User: How can a nanobody grip a site where greasy prolines, valines and a leucine lie beside polar side chains that need hydrogen-bond partners? The target is an HTH arsR-type domain-containing protein from Actinomycetes.

Target sequence: MTLTRAERIELLQAVADPVRWAVLEELADTTKCVCDIRKRVPVPANLLSYHLKVLRDTGLVTATRRGRWIDYALADDARRLMHAALPGGPAEGPA

Starting nanobody: QVQLVETGGGSVQAGDSLTLSCAASERNVRIIAMGWYRQVPGKEREPVAALGLGYGFTNYADSVEGRFTISRDNAKNTMYLRMSSLKPEDTAVYYCAAFAVDRGGRFYAYWGQGTQVTVSS

Predicted structure:
């Protein structure tokens, strides 16, 4: 998948934040609800929801409803997208 | 670590305005968000308003939206809560909170000691 420069910058901007970085690390290998994320990232719940929305809107995380819970996970292609967003990514030259 | 000092509490009449201040001094951490919480005796502490530093993010409890405004003066490292159209139901101890991250990526929450707001009818 080829990303435009603008799309690559938006992806990098989504990652370049201490809260969003920490959320991506918490979801690296496991699905978590907000309460589990907040155990390691103790920020106001509404601020965490704001950051989760930014990550969802850029395609880096997914949200799945499980009854009264919402479970978050890395999107299947999140690592590929983050790699492709770096300057000199796969669409622009040798990796 | 973060030290937080709240000022501006007091007693007012219903319909009045009041502004709370929270001066922050941090060392070895970066504050990424601040907020106001309140507690009525016998109830749990509840969120009132929050802001994210550098995001343009603000959020308000439904019960105060349209009446309260959270803001920050970066030069003074001070957060404010402007409370207008106050109601007796707003009577509580108000707490300032700061949320910070250290260089190792660990997150911390810090709390002020609280300031009383009393609204008489």
């Amino acid at each position: 998948m080829t990303l435009t420069r603008a799309e690559r910058i938006e992806l990098l901007q989504a990652v370049a934040d201490p809260v969003r970085w920490a959320v991506l690390e918490e979801l690296a290998d496991t699905t978590k609800c907000v309460c589990d994320i907040r155990k390691r990232v103790p920020v106001p719940a509404n601020l965490l929801s704001y950051h989760l929305k930014v990550l969802r809107d850029t395609g880096l995380v997914t949200a799945t409803r499980r009854g009264r819970w919402i479970d978050y996970a890395l999107a299947d292609d999140a690592r590929r997208l983050m790699h492709a967003a770096l300057p000199g990514g796969p669409a622009e030259g040798p990796a | 670590q973060v030290q937080l000092v709240e000022t501006g509490g007091g007693s007012v009449q219903a319909g009045d305005s009041l502004t709370l201040s929270c001066a922050a001094s941090e060392r070895n951490v970066r504050i990424i968000a601040m907020g106001w919480y309140r507690q009525v005796p016998g109830k749990e502490r509840e969120p009132v308003a929050a802001l994210g530093l550098g995001y343009g993010f603000t959020n308000y409890a439904d019960s105060v939206e349209g009446r309260f405004t959270i803001s920050r003066d970066n030069a003074k490292n001070t957060m404010y809560l402007r409370m207008s159209s106050l109601k007796p139901e707003d009577t509580a101890v108000y707490y300032c909170a700061a949320f910070a991250v250290d260089r190792g990526g660990r997150f911390y929450a810090y709390w002020g000691q609280g300031t009383q707001v009393t609204v008489s009818s």

Model: It has to cover the nonpolar surface without leaving buried polar groups unpaired. At the start, binder Tyr55, Phe57 and Asn59 in CDR2 meet the target around Asp17, Asn46 and Tyr50, while Phe99, Val101 and Phe107 in CDR3 cover a patch rich in proline and valine. Numbering runs sequentially along each chain, without an antibody scheme. All structures and binding effects discussed here are computed, not measured.

User: What does Arg30→Lys in the binder's CDR1 do?

Model: Predicted binding is about the same. Arginine only grazes target Pro18, and lysine keeps the positive charge but finds no lasting contact, so there seems little to lose. The starting sequence remains the working design, the one each mutation is made on and compared with.

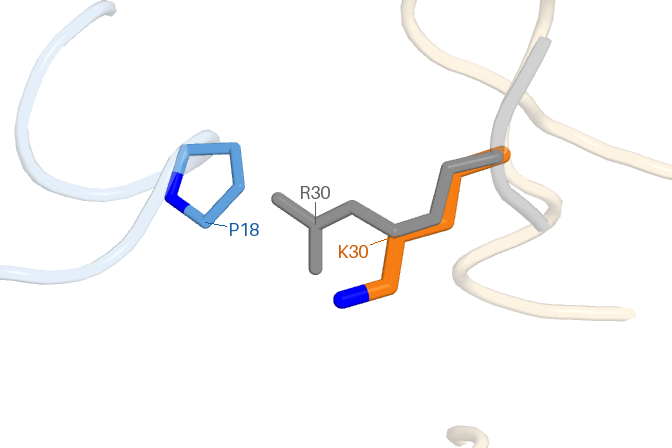
Binder Arg30→Lys near target Pro18, with the old side chain gray, the new one orange and the target's residues blue. Each close-up shows one of several predicted models, with close polar atoms joined by dashes; the text goes by what most predictions agree on, which may be fewer bonds.

User: And Tyr55→Phe in CDR2?

Model: This variant is expected to bind about equally well, and is not kept. Tyrosine hydrogen-bonds to target Asp17 and rests against Tyr50 and His51. Phenylalanine has no reliable placement, but the result suggests that the hydroxyl it lacks is dispensable.

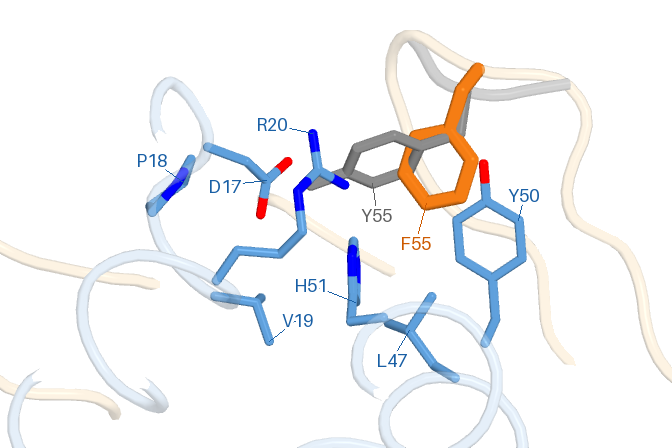
Binder Tyr55→Phe with target residues including Asp17, Tyr50 and His51.

User: What about Phe99→Asp in CDR3?

Model: It is a poorer predicted binder. The phenyl ring lies against target Val43 and Pro44. Where aspartate would sit is uncertain, but a short, charged side chain is probably a bad substitute on that nonpolar surface. Phe99 stays.

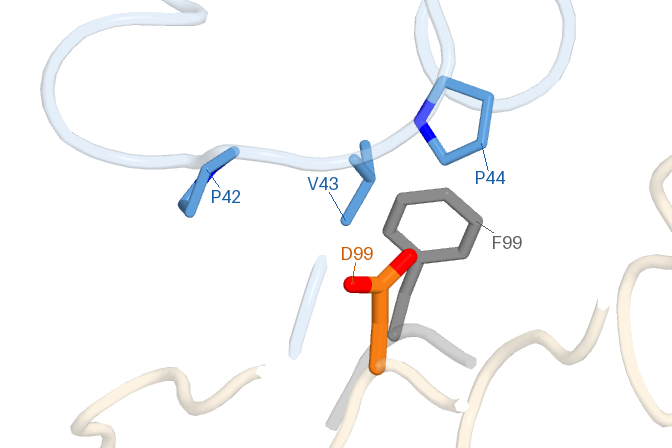
Binder Phe99→Asp beside target Pro42, Val43 and Pro44.

User: How does Tyr55→Arg fare?

Model: The variant is expected to be a weaker binder. Arginine could in principle pair with target Asp17, but no dependable arrangement emerges. Giving up the ring against target Tyr50 and His51 may cost more than the charge offers.

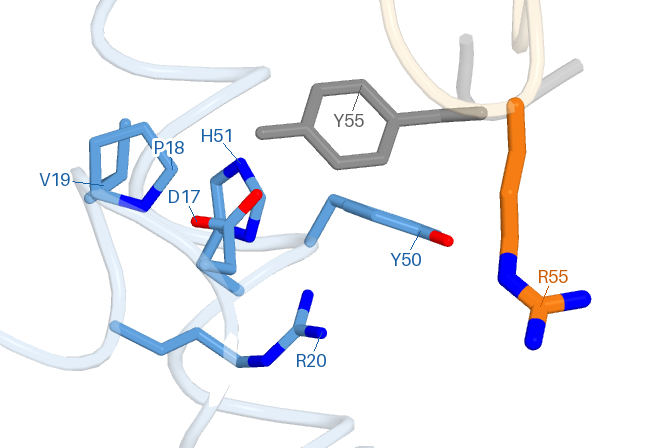
Binder Tyr55→Arg laid onto the earlier design's pose, near target Asp17, Arg20, Tyr50 and His51.

User: What happens with Ala33→Tyr in CDR1?

Model: That gives a better predicted binder, which becomes the working design. Alanine scarcely reaches target Leu47, whereas tyrosine fits against Pro44, Asn46 and Leu47 and hydrogen-bonds to Asn46. It probably suits this mixed surface by offering both a broad ring and a polar group. Elsewhere, binder Arg30 settles against target Pro18, while binder Phe99 and Phe107 lose contact with target Val43 and Pro18, respectively.

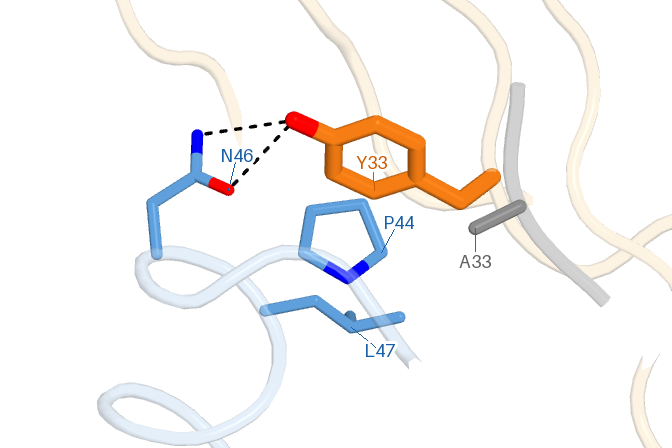
Binder Ala33→Tyr beside target Pro44, Asn46 and Leu47.

User: With Tyr33 in place, what does Tyr55→Asn do?

Model: A weaker binder is expected. In this working design, Tyr55 hydrogen-bonds to target Asp17 and His51 and lies against Leu47, Tyr50 and His51. Asparagine cannot be placed with confidence, and its small polar amide probably cannot replace that packing.

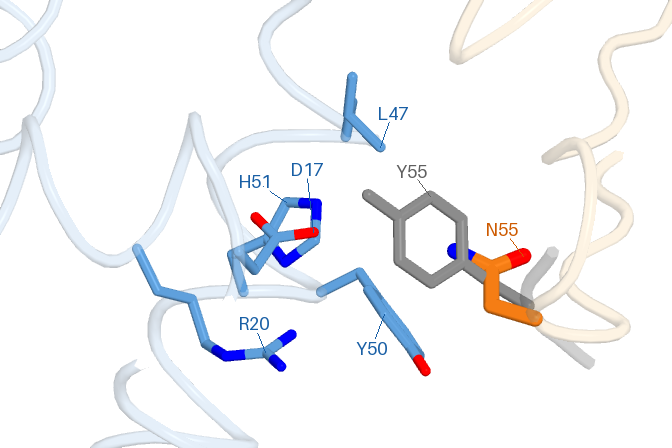
Binder Tyr55→Asn laid onto the earlier design's pose, near target Asp17, Leu47, Tyr50 and His51.

User: And Tyr55→Arg on this background?

Model: Again it is a poorer predicted binder, with its geometry unresolved. Seeing this both with and without binder Tyr33 suggests that the surface around target Tyr50 disfavors arginine. Target Arg20 is also nearby and might repel it.

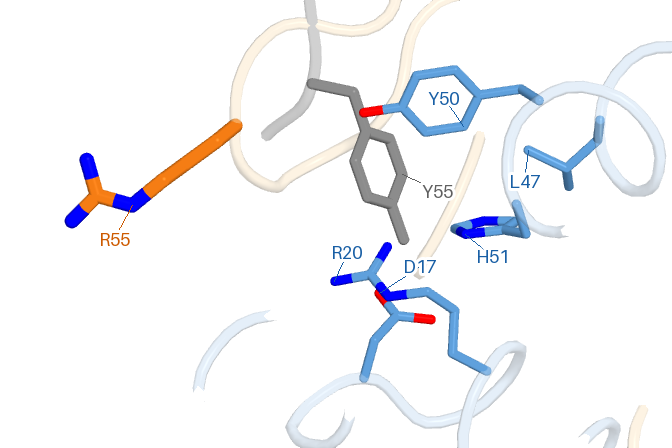
Binder Tyr55→Arg with target Asp17, Arg20, Leu47, Tyr50 and His51.

User: What about Tyr55→Leu?

Model: It is a comparable predicted binder, so the working design is unchanged. Leucine retains only the contact with target Tyr50, and binder Arg30 slips off target Pro18. Since losing tyrosine's hydrogen bonds carries no evident net cost, nonpolar bulk may be what matters here.

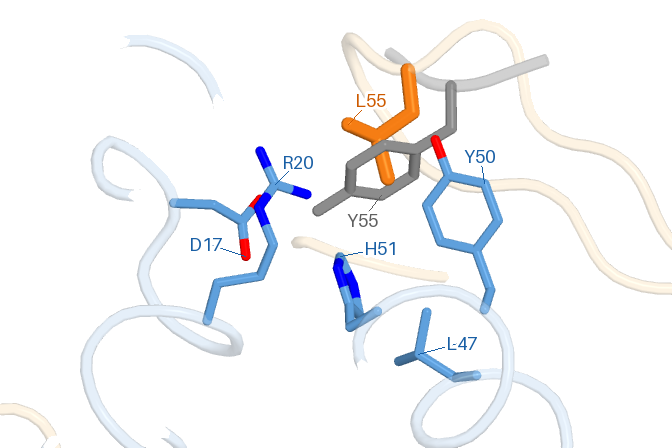
Binder Tyr55→Leu near target Asp17, Leu47, Tyr50 and His51.

User: And Tyr55→Ile?

Model: This variant is expected to be a stronger binder, and Ile55 is carried forward. Like leucine, isoleucine gives up the hydrogen bonds and leans on target Tyr50, so its contacts do not explain the advantage. Branching close to the backbone may hold it in a more suitable shape.

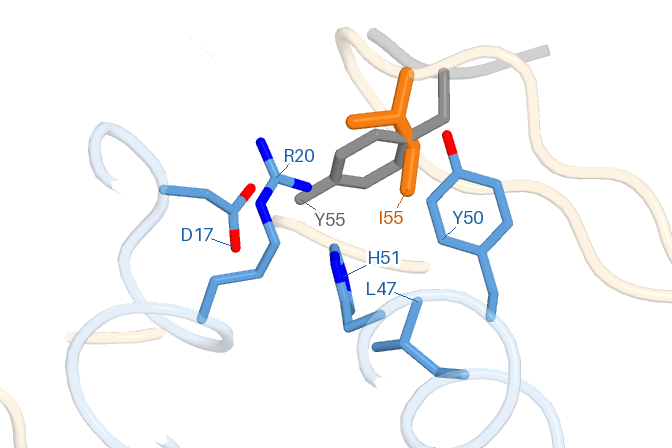
Binder Tyr55→Ile near target Asp17, Leu47, Tyr50 and His51.

User: Back in CDR1, what does Tyr33→Arg do?

Model: It makes a far poorer predicted binder. Tyrosine covers target Pro44 and Leu47 while hydrogen-bonding to Asn46. Arginine, whose position is uncertain, can donate hydrogen bonds too, but would probably bring a charge against those nonpolar residues.

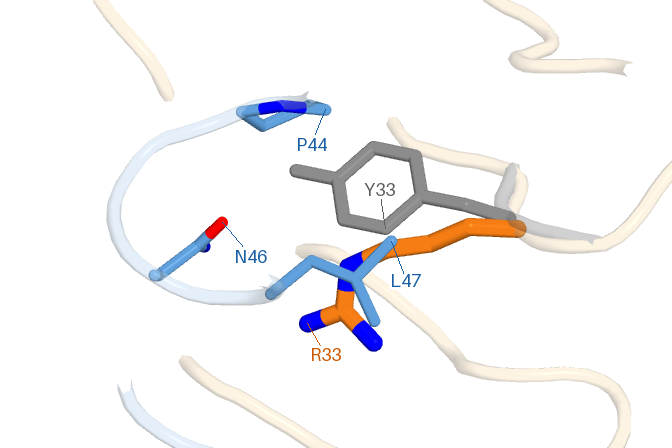
Binder Tyr33→Arg laid onto the earlier design's pose, beside target Pro44, Asn46 and Leu47.

User: How about Tyr33→Lys?

Model: This too is expected to be a much weaker binder. No trustworthy structure shows what lysine does, but it shares arginine's charge and flexibility. Both seem poor replacements for a rigid ring over target Pro44 and Leu47, and Tyr33 stays.

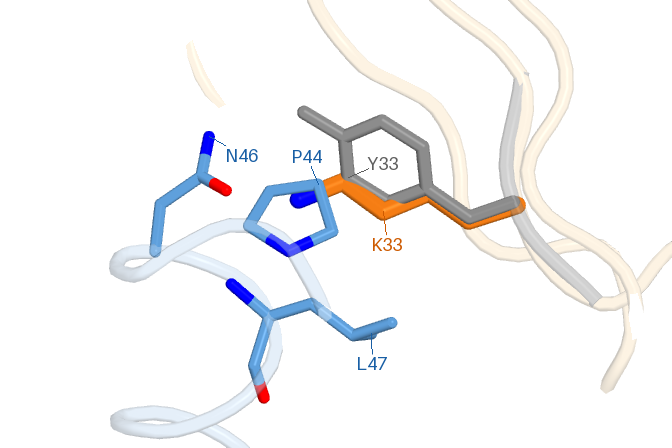
Binder Tyr33→Lys laid onto the earlier design's pose, beside target Pro44, Asn46 and Leu47.

User: What comes of Ile55→Ser?

Model: The result is a much poorer predicted binder. Serine's placement is unclear, but it is small and polar and likely forfeits isoleucine's hydrophobic contact with target Tyr50. That reading also fits asparagine's result at this position.

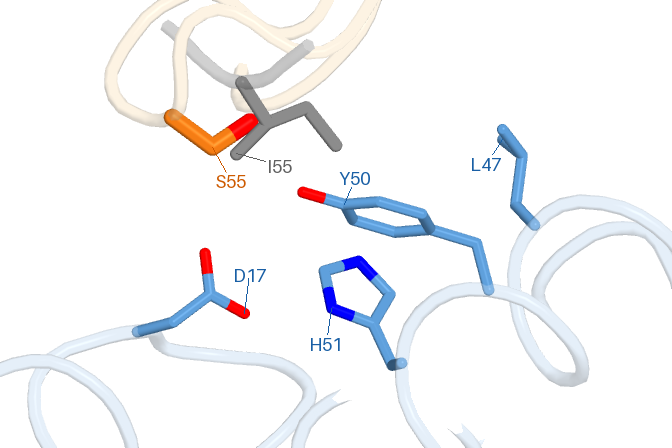
Binder Ile55→Ser with target Asp17, Leu47, Tyr50 and His51.

User: What about Ala50→Val in the binder's CDR2?

Model: A far weaker binder is expected. Binder Ala50 just brushes target Asn46, and the valine variant has no well-defined fit. A faint contact need not mean spare room: the added bulk may crowd Asn46 or neighboring binder side chains.

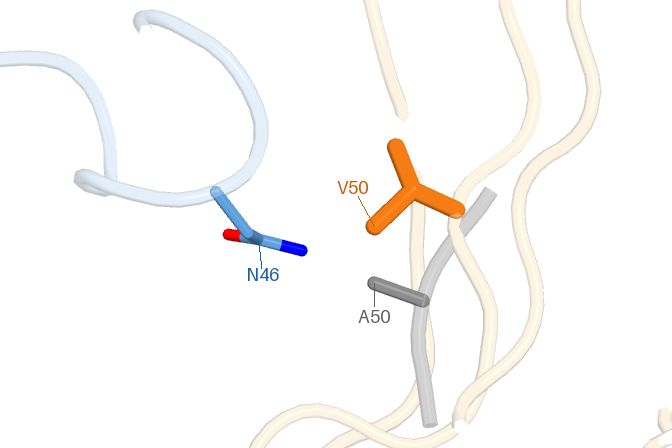
Binder Ala50→Val beside target Asn46.

User: And Gly56→Pro in the same loop?

Model: It is a better predicted binder and becomes the working design. Both residues only skim target Tyr50, so contacts do not account for the gain. Proline restricts a backbone that glycine leaves flexible, which may hold CDR2 closer to its bound shape.

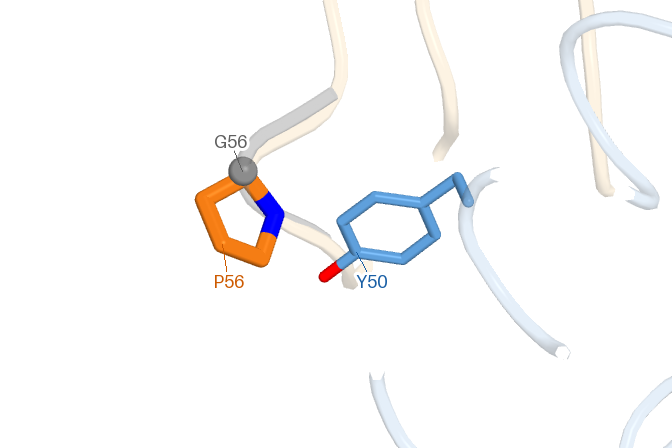
Binder Gly56→Pro beside target Tyr50.

User: What does Asn59→Asp, also in CDR2, do?

Model: The variant is expected to be a stronger binder, and Asp59 is kept. It preserves the hydrogen bond to target Asn46 but no longer packs against that residue, while binder Tyr33 now does. A carboxylate may accept the bond from the target's amide more strongly, though the shift in packing could also contribute.

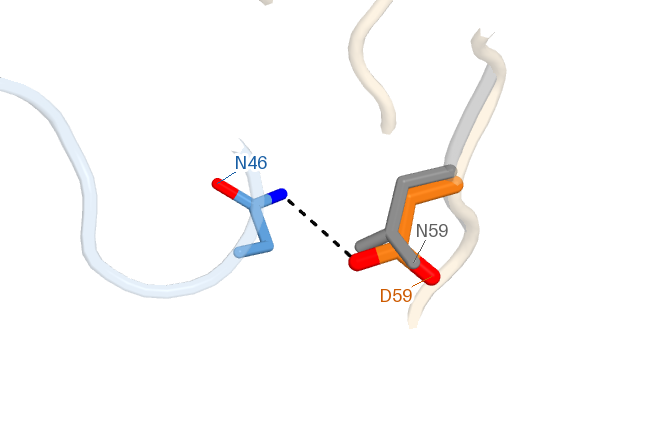
Binder Asn59→Asp beside target Asn46.

User: How does Arg30→Phe fare?

Model: Expected binding hardly changes, so Arg30 remains. Arginine rests on target Pro18 in the working design, while phenylalanine makes no persistent contact. Together with the lysine variant, this suggests that the position contributes little.

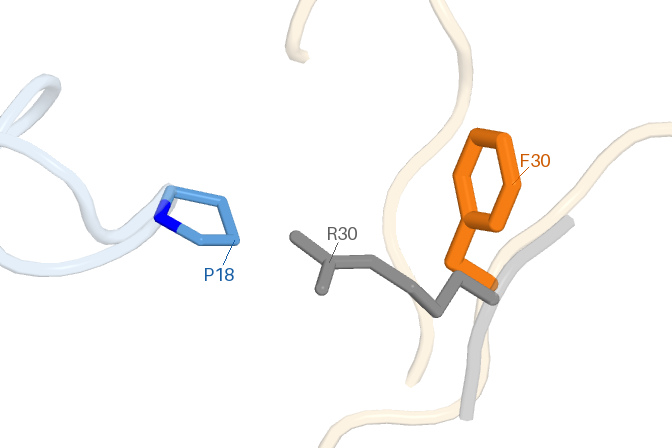
Binder Arg30→Phe near target Pro18.

User: What about Ala50→Lys in the binder?

Model: It is a far poorer predicted binder. Lysine cannot be located reliably, but it puts a long, charged chain where alanine only just meets target Asn46. Because uncharged valine also does badly, lack of space is the simplest shared explanation.

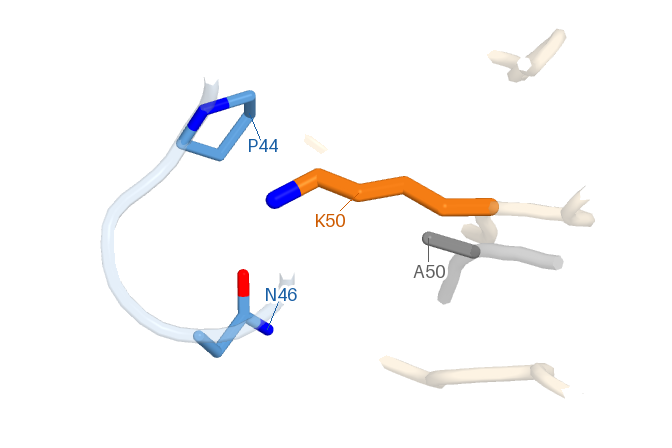
Binder Ala50→Lys near target Pro44 and Asn46.

User: And Tyr33→Ala?

Model: This reversion is expected to be a weaker binder, and is not kept. Alanine loses the hydrogen bond to target Asn46 and the packing across Pro44, Asn46 and Leu47, leaving a glancing touch on Leu47. Binder Ile55 also loses a contact it has by now with target His51. Binder Asp59 and Phe107 gain packing against target Asn46 and Pro18, respectively, apparently too little to compensate.

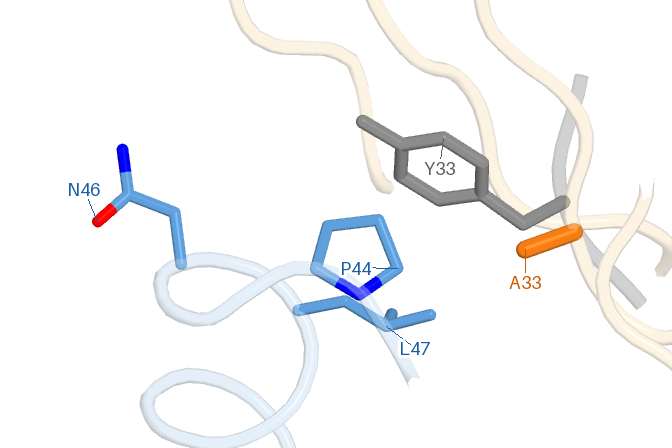
Binder Tyr33→Ala beside target Pro44, Asn46 and Leu47.

User: Which design comes out best overall?

Model: The one carrying Ala33→Tyr, Tyr55→Ile, Gly56→Pro and Asn59→Asp. It is a far better predicted binder than the start, with a confidently modelled interface.

Its sequence: QVQLVETGGGSVQAGDSLTLSCAASERNVRIIYMGWYRQVPGKEREPVAALGLGIPFTDYADSVEGRFTISRDNAKNTMYLRMSSLKPEDTAVYYCAAFAVDRGGRFYAYWGQGTQVTVSS

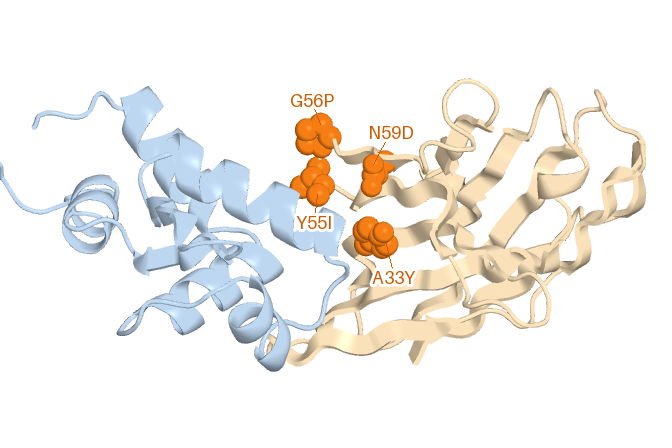
The whole final complex, with the target pale blue, the binder pale orange and the side chains that differ from the start as orange spheres.

User: So what does this target want from a binder?

Model: The predictions favor hydrogen bonds to target Asn46 surrounded by nonpolar packing. Binder Tyr33 supplies both, covering target Pro44 and Leu47, and binder Asp59 adds an acceptor for Asn46. Against target Tyr50 and His51, they favor a sizeable hydrophobic side chain at binder position 55, with isoleucine the best of those tried, followed by proline at 56.

Binder Phe99 covers target Val43 and Pro44. Binder Phe57 lies across target Asn46, Leu47 and Tyr50, binder Val101 meets target Pro18, and binder Phe107 spans target Val19, Ala22 and Val41 through Val43, although no variant tests these last three binder positions.

The predictions argue against positive charge or alanine at binder position 33, small polar residues or arginine at 55, and aspartate at 99. Position 30 tolerates both substitutions tried, whereas binder position 50 appears to need a side chain as small as alanine.